# Reading a minibinder's interface with an Smr domain-containing protein

A tyrosine sits on a strand in the middle of this site, offering a partner an aromatic ring, a hydroxyl group and a stretch of backbone. It belongs to our target, an Smr domain-containing protein from Betaproteobacteria, and facing it is a helical minibinder of 64 residues. All the structures here are computed models, and all the binding outcomes are predictions drawn from them.

Target sequence: MKNTFLICAMCGNPRQLLEKICPFCGEKDVLHEQKNHWDFFTINLESGLPRVEEAMQRFENQLEQLTGSSIRMLQVIHGQGSQGEGRIKKAFREAMQHGRWHQIISAYYFGEHLKASQTTYQFLIKQYPAIKTVLKPEMMGNPGITILILHTKNTQSLP

Starting binder sequence: NKEEEDEKELEKLLDKIAKAKNEKEMMKVAKEYMKILRKSSFDRYTKIFLFNRMIQAMLEYLDR

Predicted complex (target, then binder):
Amino acid sequence: MKNTFLICAMCGNPRQLLEKICPFCGEKDVLHEQKNHWDFFTINLESGLPRVEEAMQRFENQLEQLTGSSIRMLQVIHGQGSQGEGRIKKAFREAMQHGRWHQIISAYYFGEHLKASQTTYQFLIKQYPAIKTVLKPEMMGNPGITILILHTKNTQSLP
Amino acid sequence: NKEEEDEKELEKLLDKIAKAKNEKEMMKVAKEYMKILRKSSFDRYTKIFLFNRMIQAMLEYLDR
Repeated sequence: MKNTFLICAMCGNPRQLLEKICPFCGEKDVLHEQKNHWDFFTINLESGLPRVEEAMQRFENQLEQLTGSSIRMLQVIHGQGSQGEGRIKKAFREAMQHGRWHQIISAYYFGEHLKASQTTYQFLIKQYPAIKTVLKPEMMGNPGITILILHTKNTQSLP
Repeated sequence: NKEEEDEKELEKLLDKIAKAKNEKEMMKVAKEYMKILRKSSFDRYTKIFLFNRMIQAMLEYLDR
């Protein structure tokens, strides 16, 4: 299956085919590599050094663009701040926990709970084996990320 | 409204599941959670999300 999104060469955030610049960081260049079909995208909310409100709006715009695609899993990089007090992390996780995007997102897992020895990680790899191949070792246990699982859509129309 | 009341109650139960003193208590609270969820007027996607929230809370209990 062809990838219908471009991947920013600077920050790794996806963009639509008609978007000439990255909506997160403004970069024009894209990576030309094709992604596989158990589609896993990384969204970096800190890219372009946005305010919290900008980061949240950019995430919502991206999530809306992913609706109806074959993408099943996202790694969201929201950071944690110098002492785990990051404003983007706090706002993103609070919104997620309160179900702000529950029509699109079926489950979430905070990165600090994804150490190899933890039951949460062992459960997750049994449900979604692709996580073992796409979640890089340096990101395991990282409180600056959240893993999202998306609902399956009945319609799979790609532009 | 009723969905808002259910959301607040379910949130309280999630905390109780994660912080349960033993497995018997954790399972008792999880059953109460499911009872409210099944009777609720939430749509299918919301019910799936809230079910997965319960699973996450149970995993947090096990990882303590």

The tyrosine is the target's Y108. The binder lays its third helix across it, reaching from the target's H102 and Q103 at one end to T119, T120 and F123 at the other. Every mutation is made in the binder, and each design is compared with the working design, the best so far, which at first is the starting sequence.

## Q56→E

Is Q56→E an upgrade? No, it is predicted to be a large downgrade. Q56, on the third helix, rests against the target's Y108 and hydrogen-bonds to its backbone. With glutamate, the binder cannot be placed reliably. The two side chains have nearly the same shape, so the likely trouble is a negative charge pressed against a ring and backbone that do little to compensate it.

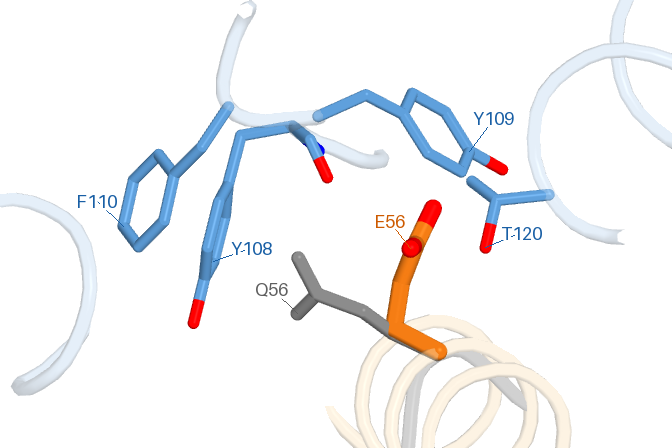
Q56→E laid onto the earlier pose near the target's Y108, Y109, F110 and T120, with the old side chain gray, the new one orange and target residues blue. In every panel, a dashed line is a polar contact in that particular model; the discussion ignores those that don't recur across predictions.

## N52→S and E60→A

Do N52→S and E60→A together weaken or strengthen the grip? They weaken it greatly in the prediction. On the third helix, N52 hydrogen-bonds to the backbone of the target's S106 and touches A107, while E60 only grazes H113. The new design has no dependable pose. Serine may be too short to reach that backbone, but with both mutations arriving together, we cannot assign the blame.

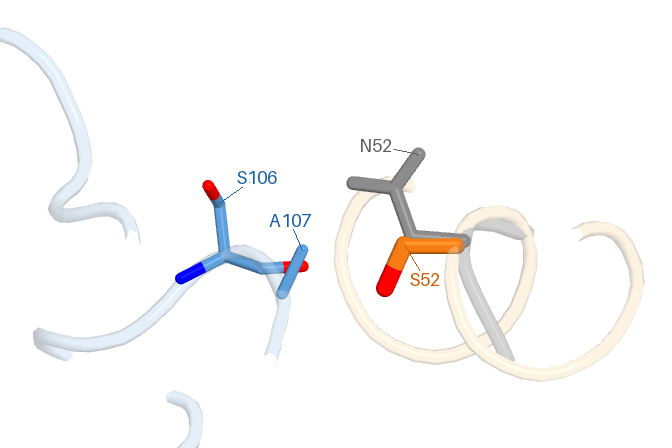
N52→S laid onto the earlier pose beside the target's S106 and A107.

## R53→W

After R53→W, does binding go down? Yes, predicted binding drops sharply. R53, in the middle of the third helix, lies against the target's Q97 and Y108, hydrogen-bonding to the backbone of the first and the side chain of the second. Tryptophan leaves the pose uncertain. Its rigid ring probably cannot reproduce arginine's flexible reach and spread of hydrogen-bond donors.

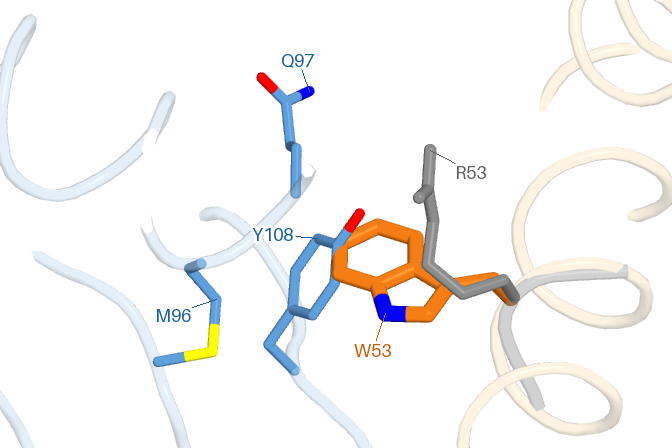
R53→W laid onto the earlier pose near the target's M96, Q97 and Y108.

## F49→M

Would F49→M be an upgrade? No, the models make it a major downgrade. One helical turn before R53, F49 sets its ring against the target's G99, H102, S106 and Y108. The methionine design finds no convincing placement. Methionine is also hydrophobic, but its thin, flexible chain presumably covers this patch less well than a flat ring.

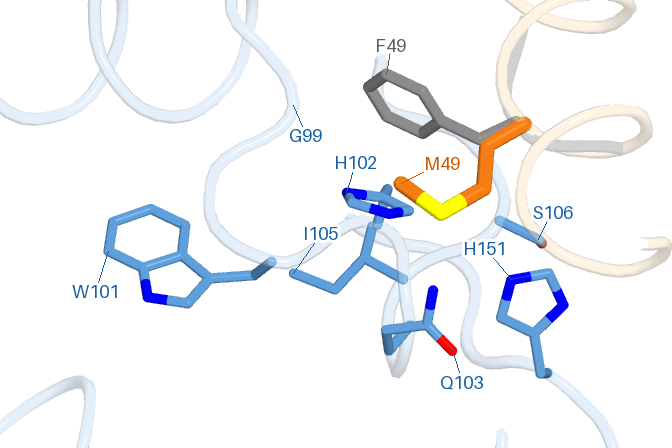
F49→M laid onto the earlier pose near the target's G99, H102, I105 and S106.

## F49→N

Does F49→N tighten or loosen the hold? It is predicted to loosen it severely. The ring's contacts with the target's G99, H102, S106 and Y108 give way to an unresolved pose. Asparagine is short and polar, so it probably leaves space unfilled while bringing an amide that needs partners.

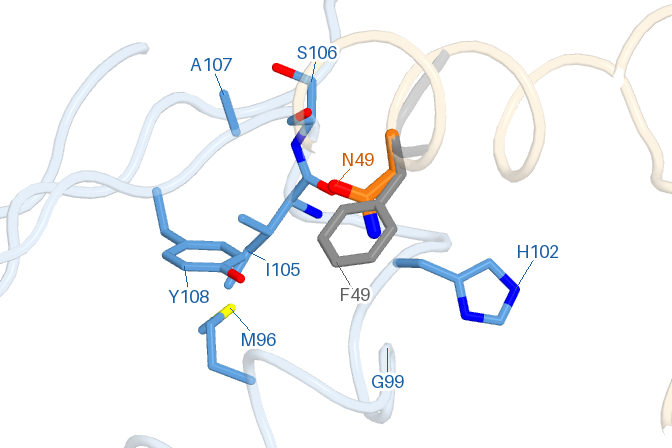
F49→N laid onto the earlier pose near the target's G99, H102, S106 and Y108.

## I55→Q

Does binding fall with I55→Q? No, it is expected to stay about level. I55, on the third helix, touches the target's F123. Glutamine keeps that contact and adds a hydrogen bond to the backbone of the target's F5. The pose shifts, bringing the binder's M34 against the target's F5 and P14, and its L37 against P14. Yet the added contacts bring no clear gain, so we keep isoleucine.

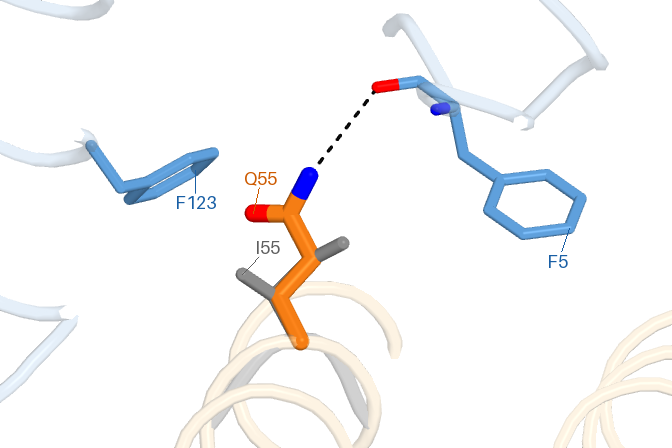
I55→Q near the target's F5 and F123, with the old binder laid onto the new pose.

## L59→I

Is L59→I an improvement? No, it is a large step down in the prediction. L59, late in the third helix, meets the target's T120 and F123. Isoleucine keeps both and adds T119, while the binder's L62 loses its own contact with T119. That exchange hardly explains so large a drop. Isoleucine branches right next to the backbone, which may make it an awkward fit in this helix.

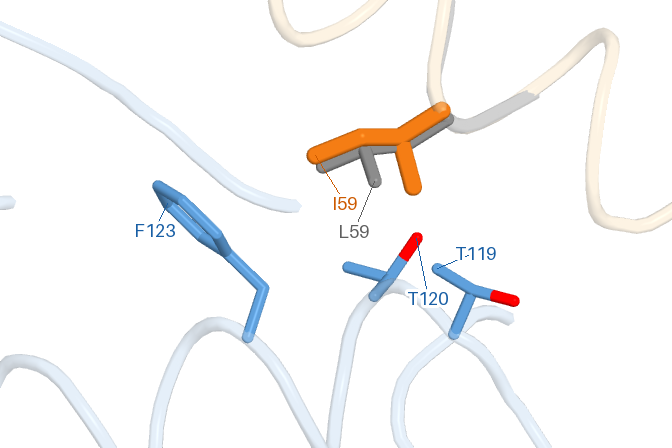
L59→I beside the target's T119, T120 and F123.

## L59→A

What does L59→A do to the grip? It leaves the modelled grip essentially unchanged. Alanine still meets the target's T120 and F123, and touches T119 too. The binder's L37 gains contact with the target's L158, while its D63 loses a hydrogen bond to the T120 side chain. Bulk seems dispensable here, which suggests that isoleucine's problem is shape. The working design keeps leucine.

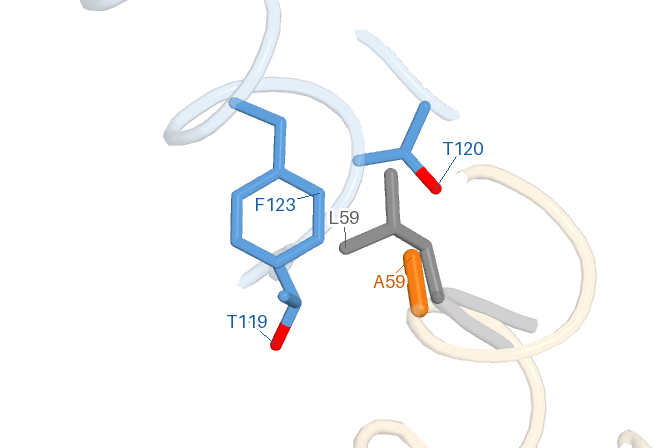
L59→A beside the target's T119, T120 and F123.

## D63→N

With D63→N, is binding reduced? Yes, the predicted loss is large. At the end of the third helix, D63 touches the target's Q118 and hydrogen-bonds to both backbone and side chains of T119 and T120. Asparagine only brushes H113 and T120. The pose shifts, and distant binder residues let go: D43 loses its hydrogen bond to the target's Q103, R53 its bond to Y108, and T46 its packing against H102.

Why might so small a change travel so far? The two threonines begin a target helix, where exposed backbone NH groups welcome a negative charge. Aspartate probably caps that helix and anchors the binder in a way a neutral amide cannot.

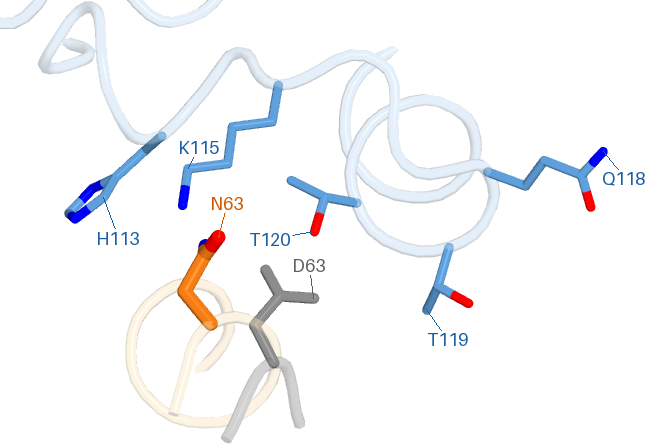
D63→N near the target's H113, Q118, T119 and T120.

## R53→N

Is R53→N a step up? No, it is computed to be a long step down. Where arginine bridges the target's Q97 and Y108, asparagine yields no trustworthy pose. It can donate hydrogen bonds, but is much shorter and uncharged. Taken with tryptophan, this suggests that the position needs arginine's reach, its charge, or both.

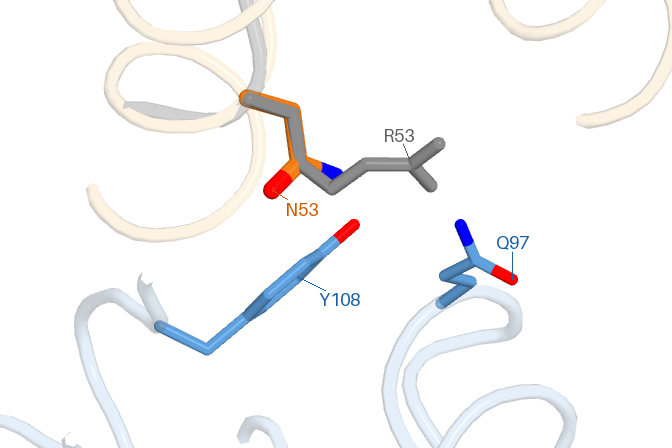
R53→N laid onto the earlier pose beside the target's Q97 and Y108.

## F49→L

Does F49→L strengthen or weaken the hold? It weakens the predicted hold drastically. With leucine replacing the ring that lies between the target's H102 and Y108, the binder has no settled position. As with methionine, being hydrophobic appears insufficient without a broad, flat face.

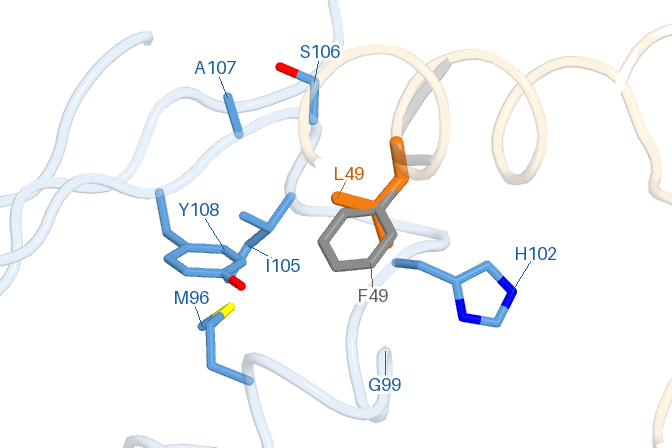
F49→L laid onto the earlier pose near the target's G99, H102, S106 and Y108.

## E23→K

After E23→K, does binding decline? No, predicted binding goes up. Position 23 lies on the binder's second helix, and neither glutamate nor lysine touches the target consistently, so direct contacts do not explain the gain. Reversing the charge might help the binder's own fold or its longer-range electrostatics. K23 joins the working design.

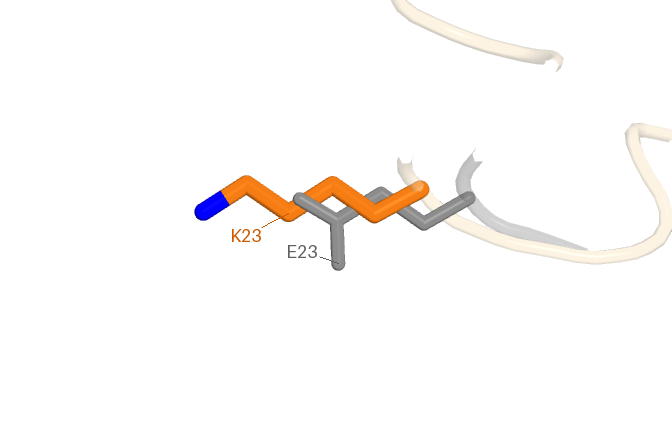
E23→K, with no target residue close enough to be drawn.

## F49→M with K23 in place

Is F49→M an upgrade in this new setting? No, it is a predicted downgrade. F49 here touches the target's G99, H102 and Y108, whereas methionine retains only H102. The hydrogen bonds from the binder's D43 to the target's Q103, and from its R53 to Y108, also disappear. This time we have a pose to inspect, and it suggests that the ring helps seat its neighbors as well.

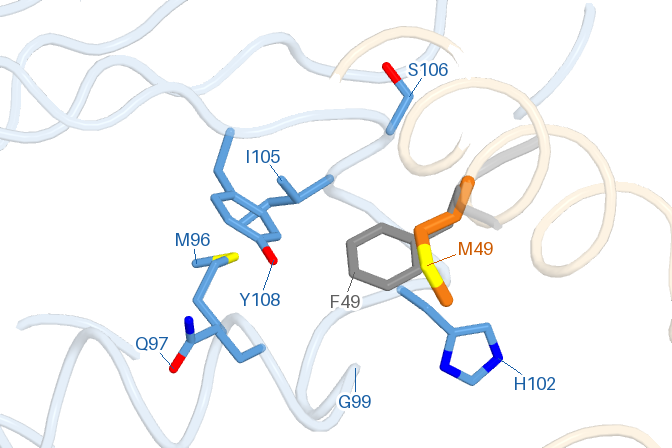
F49→M near the target's G99, H102, S106 and Y108.

## F49→W

Does F49→W make the grip weaker or stronger? Stronger, the models predict. Tryptophan keeps the contacts with the target's G99, H102 and Y108 and extends to M96, I105 and S106. As the pose shifts, the binder's T46 gains a hydrogen bond to the target's Q103, and its Y45 leaves Q156. The larger aromatic face seems to fill a hollow that phenylalanine only partly occupies. We carry W49 forward alongside K23.

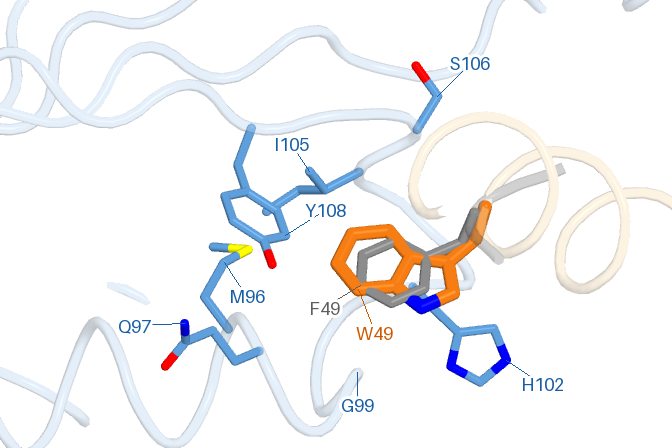
F49→W among the target's M96, G99, H102, I105, S106 and Y108.

## W49→K

Does binding go down with W49→K? Yes, steeply, according to the prediction. Tryptophan spans the target from M96 to Y108, but with lysine no reliable complex emerges. Lysine has length without breadth, and it probably pays a price for bringing its charge into this hollow.

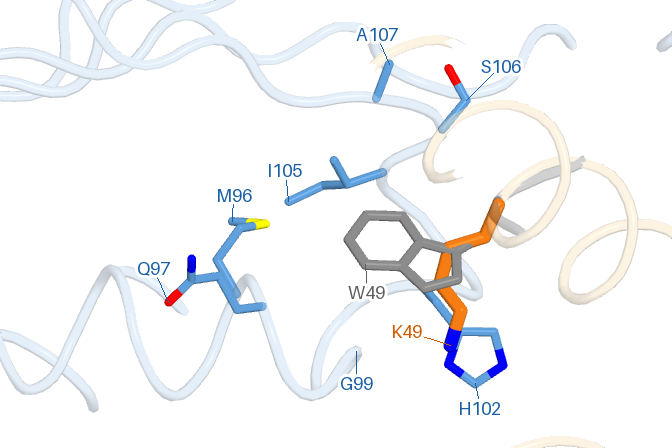
W49→K laid onto the earlier pose near the target's M96, G99, H102 and I105.

## Y45→N and Q56→L

Are Y45→N and Q56→L together an upgrade? Yes, a predicted upgrade. Early in the third helix, Y45 touches the target's H151. Asparagine keeps that contact, adds Q103 and hydrogen-bonds to its backbone. Q56, which in the working design hydrogen-bonds to both the backbone and side chain of the target's Y108, becomes a leucine nestled against Y108 and Y109.

One mutation thus gains a hydrogen bond while the other trades hydrogen bonds for nonpolar contact, and we cannot tell which helps. The pair does show that glutamine's bonds can be spared in this setting, which fits charge being glutamate's problem at 56. Both mutations enter the working design.

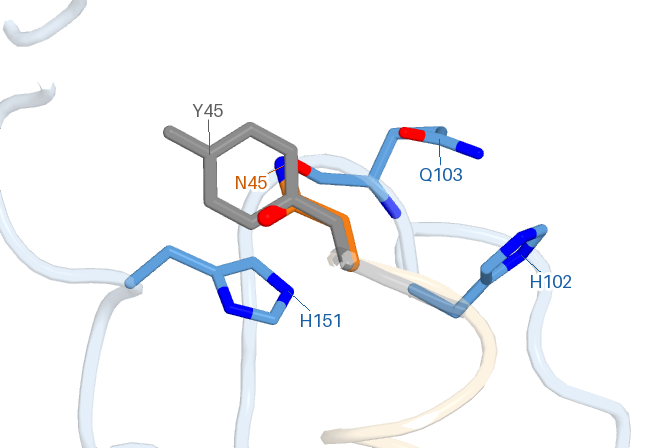
Y45→N near the target's H102, Q103 and H151, with the old binder laid onto the new pose.

## R44→Y

Does R44→Y firm up or loosen the grip? Neither, as the computed grip is about the same. R44, near the start of the third helix, touches the target's L31. Tyrosine instead meets T155 and Q156 in the target's tail, and the pose shifts. This looks like one peripheral contact traded for another, and arginine stays.

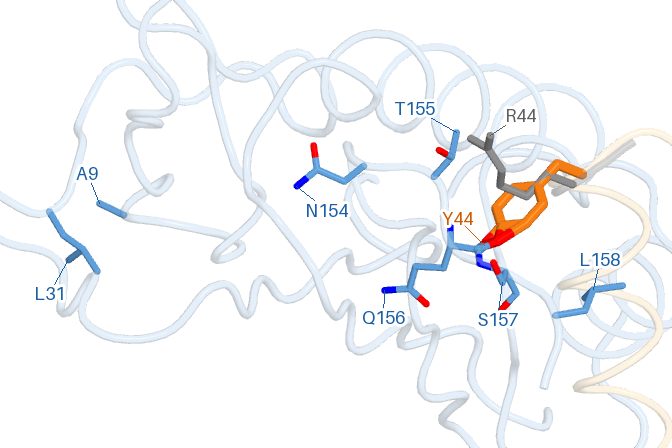
R44→Y near the target's L31, T155 and Q156.

## L59→I with K23, N45, W49 and L56 in place

Does L59→I lower binding now? Yes, predicted binding goes down. Leucine here touches the target's T119, T120 and F123. Isoleucine loses T119, and the binder's D63 loses contact with the target's Q118. The details differ from the earlier isoleucine design, but both disturb a neighbor at this end of the helix, consistent with an ill-fitting branch. Leucine stays.

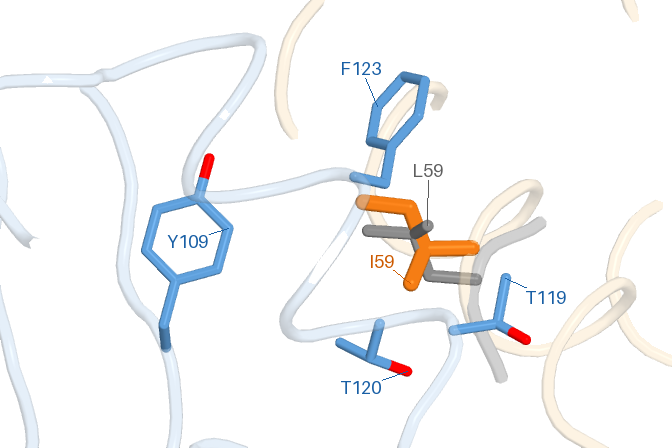
L59→I near the target's Y109, T119, T120 and F123.

## What this target wants

The best design carries E23→K, Y45→N, F49→W and Q56→L. It is predicted to bind far better than the start, with a confidently modelled interface.

Final binder sequence: NKEEEDEKELEKLLDKIAKAKNKKEMMKVAKEYMKILRKSSFDRNTKIWLFNRMILAMLEYLDR

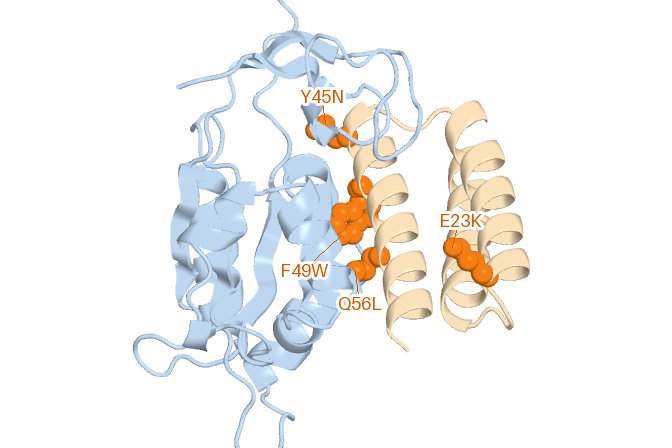
The final complex, with the target pale blue, the binder pale orange and the side chains that differ from the start as orange spheres.

The predictions favor a helix held at its middle and both ends. In the middle, they favor a large aromatic at binder position 49, with tryptophan the best tried, in the hollow between the target's M96, H102 and Y108. Beside it they favor arginine at 53, reaching the backbone of the target's Q97. The binder's N52 bonds to the backbone of the target's S106 and looks worth keeping, though it is never changed alone.

At one end, the predictions favor aspartate at binder position 63 against the target's T119 and T120, with leucine or alanine at 59. At the other, the binder's D43, N45 and T46 hydrogen-bond around the target's Q103. N45 and L56 are favored as a pair, and K23 helps from outside the interface. Binder positions 44 and 55 tolerate the alternatives tried.

The predictions argue against methionine, leucine, asparagine or lysine at 49, tryptophan or asparagine at 53, glutamate at 56, isoleucine at 59 and asparagine at 63. At these positions, even a seemingly conservative swap can be costly in the models.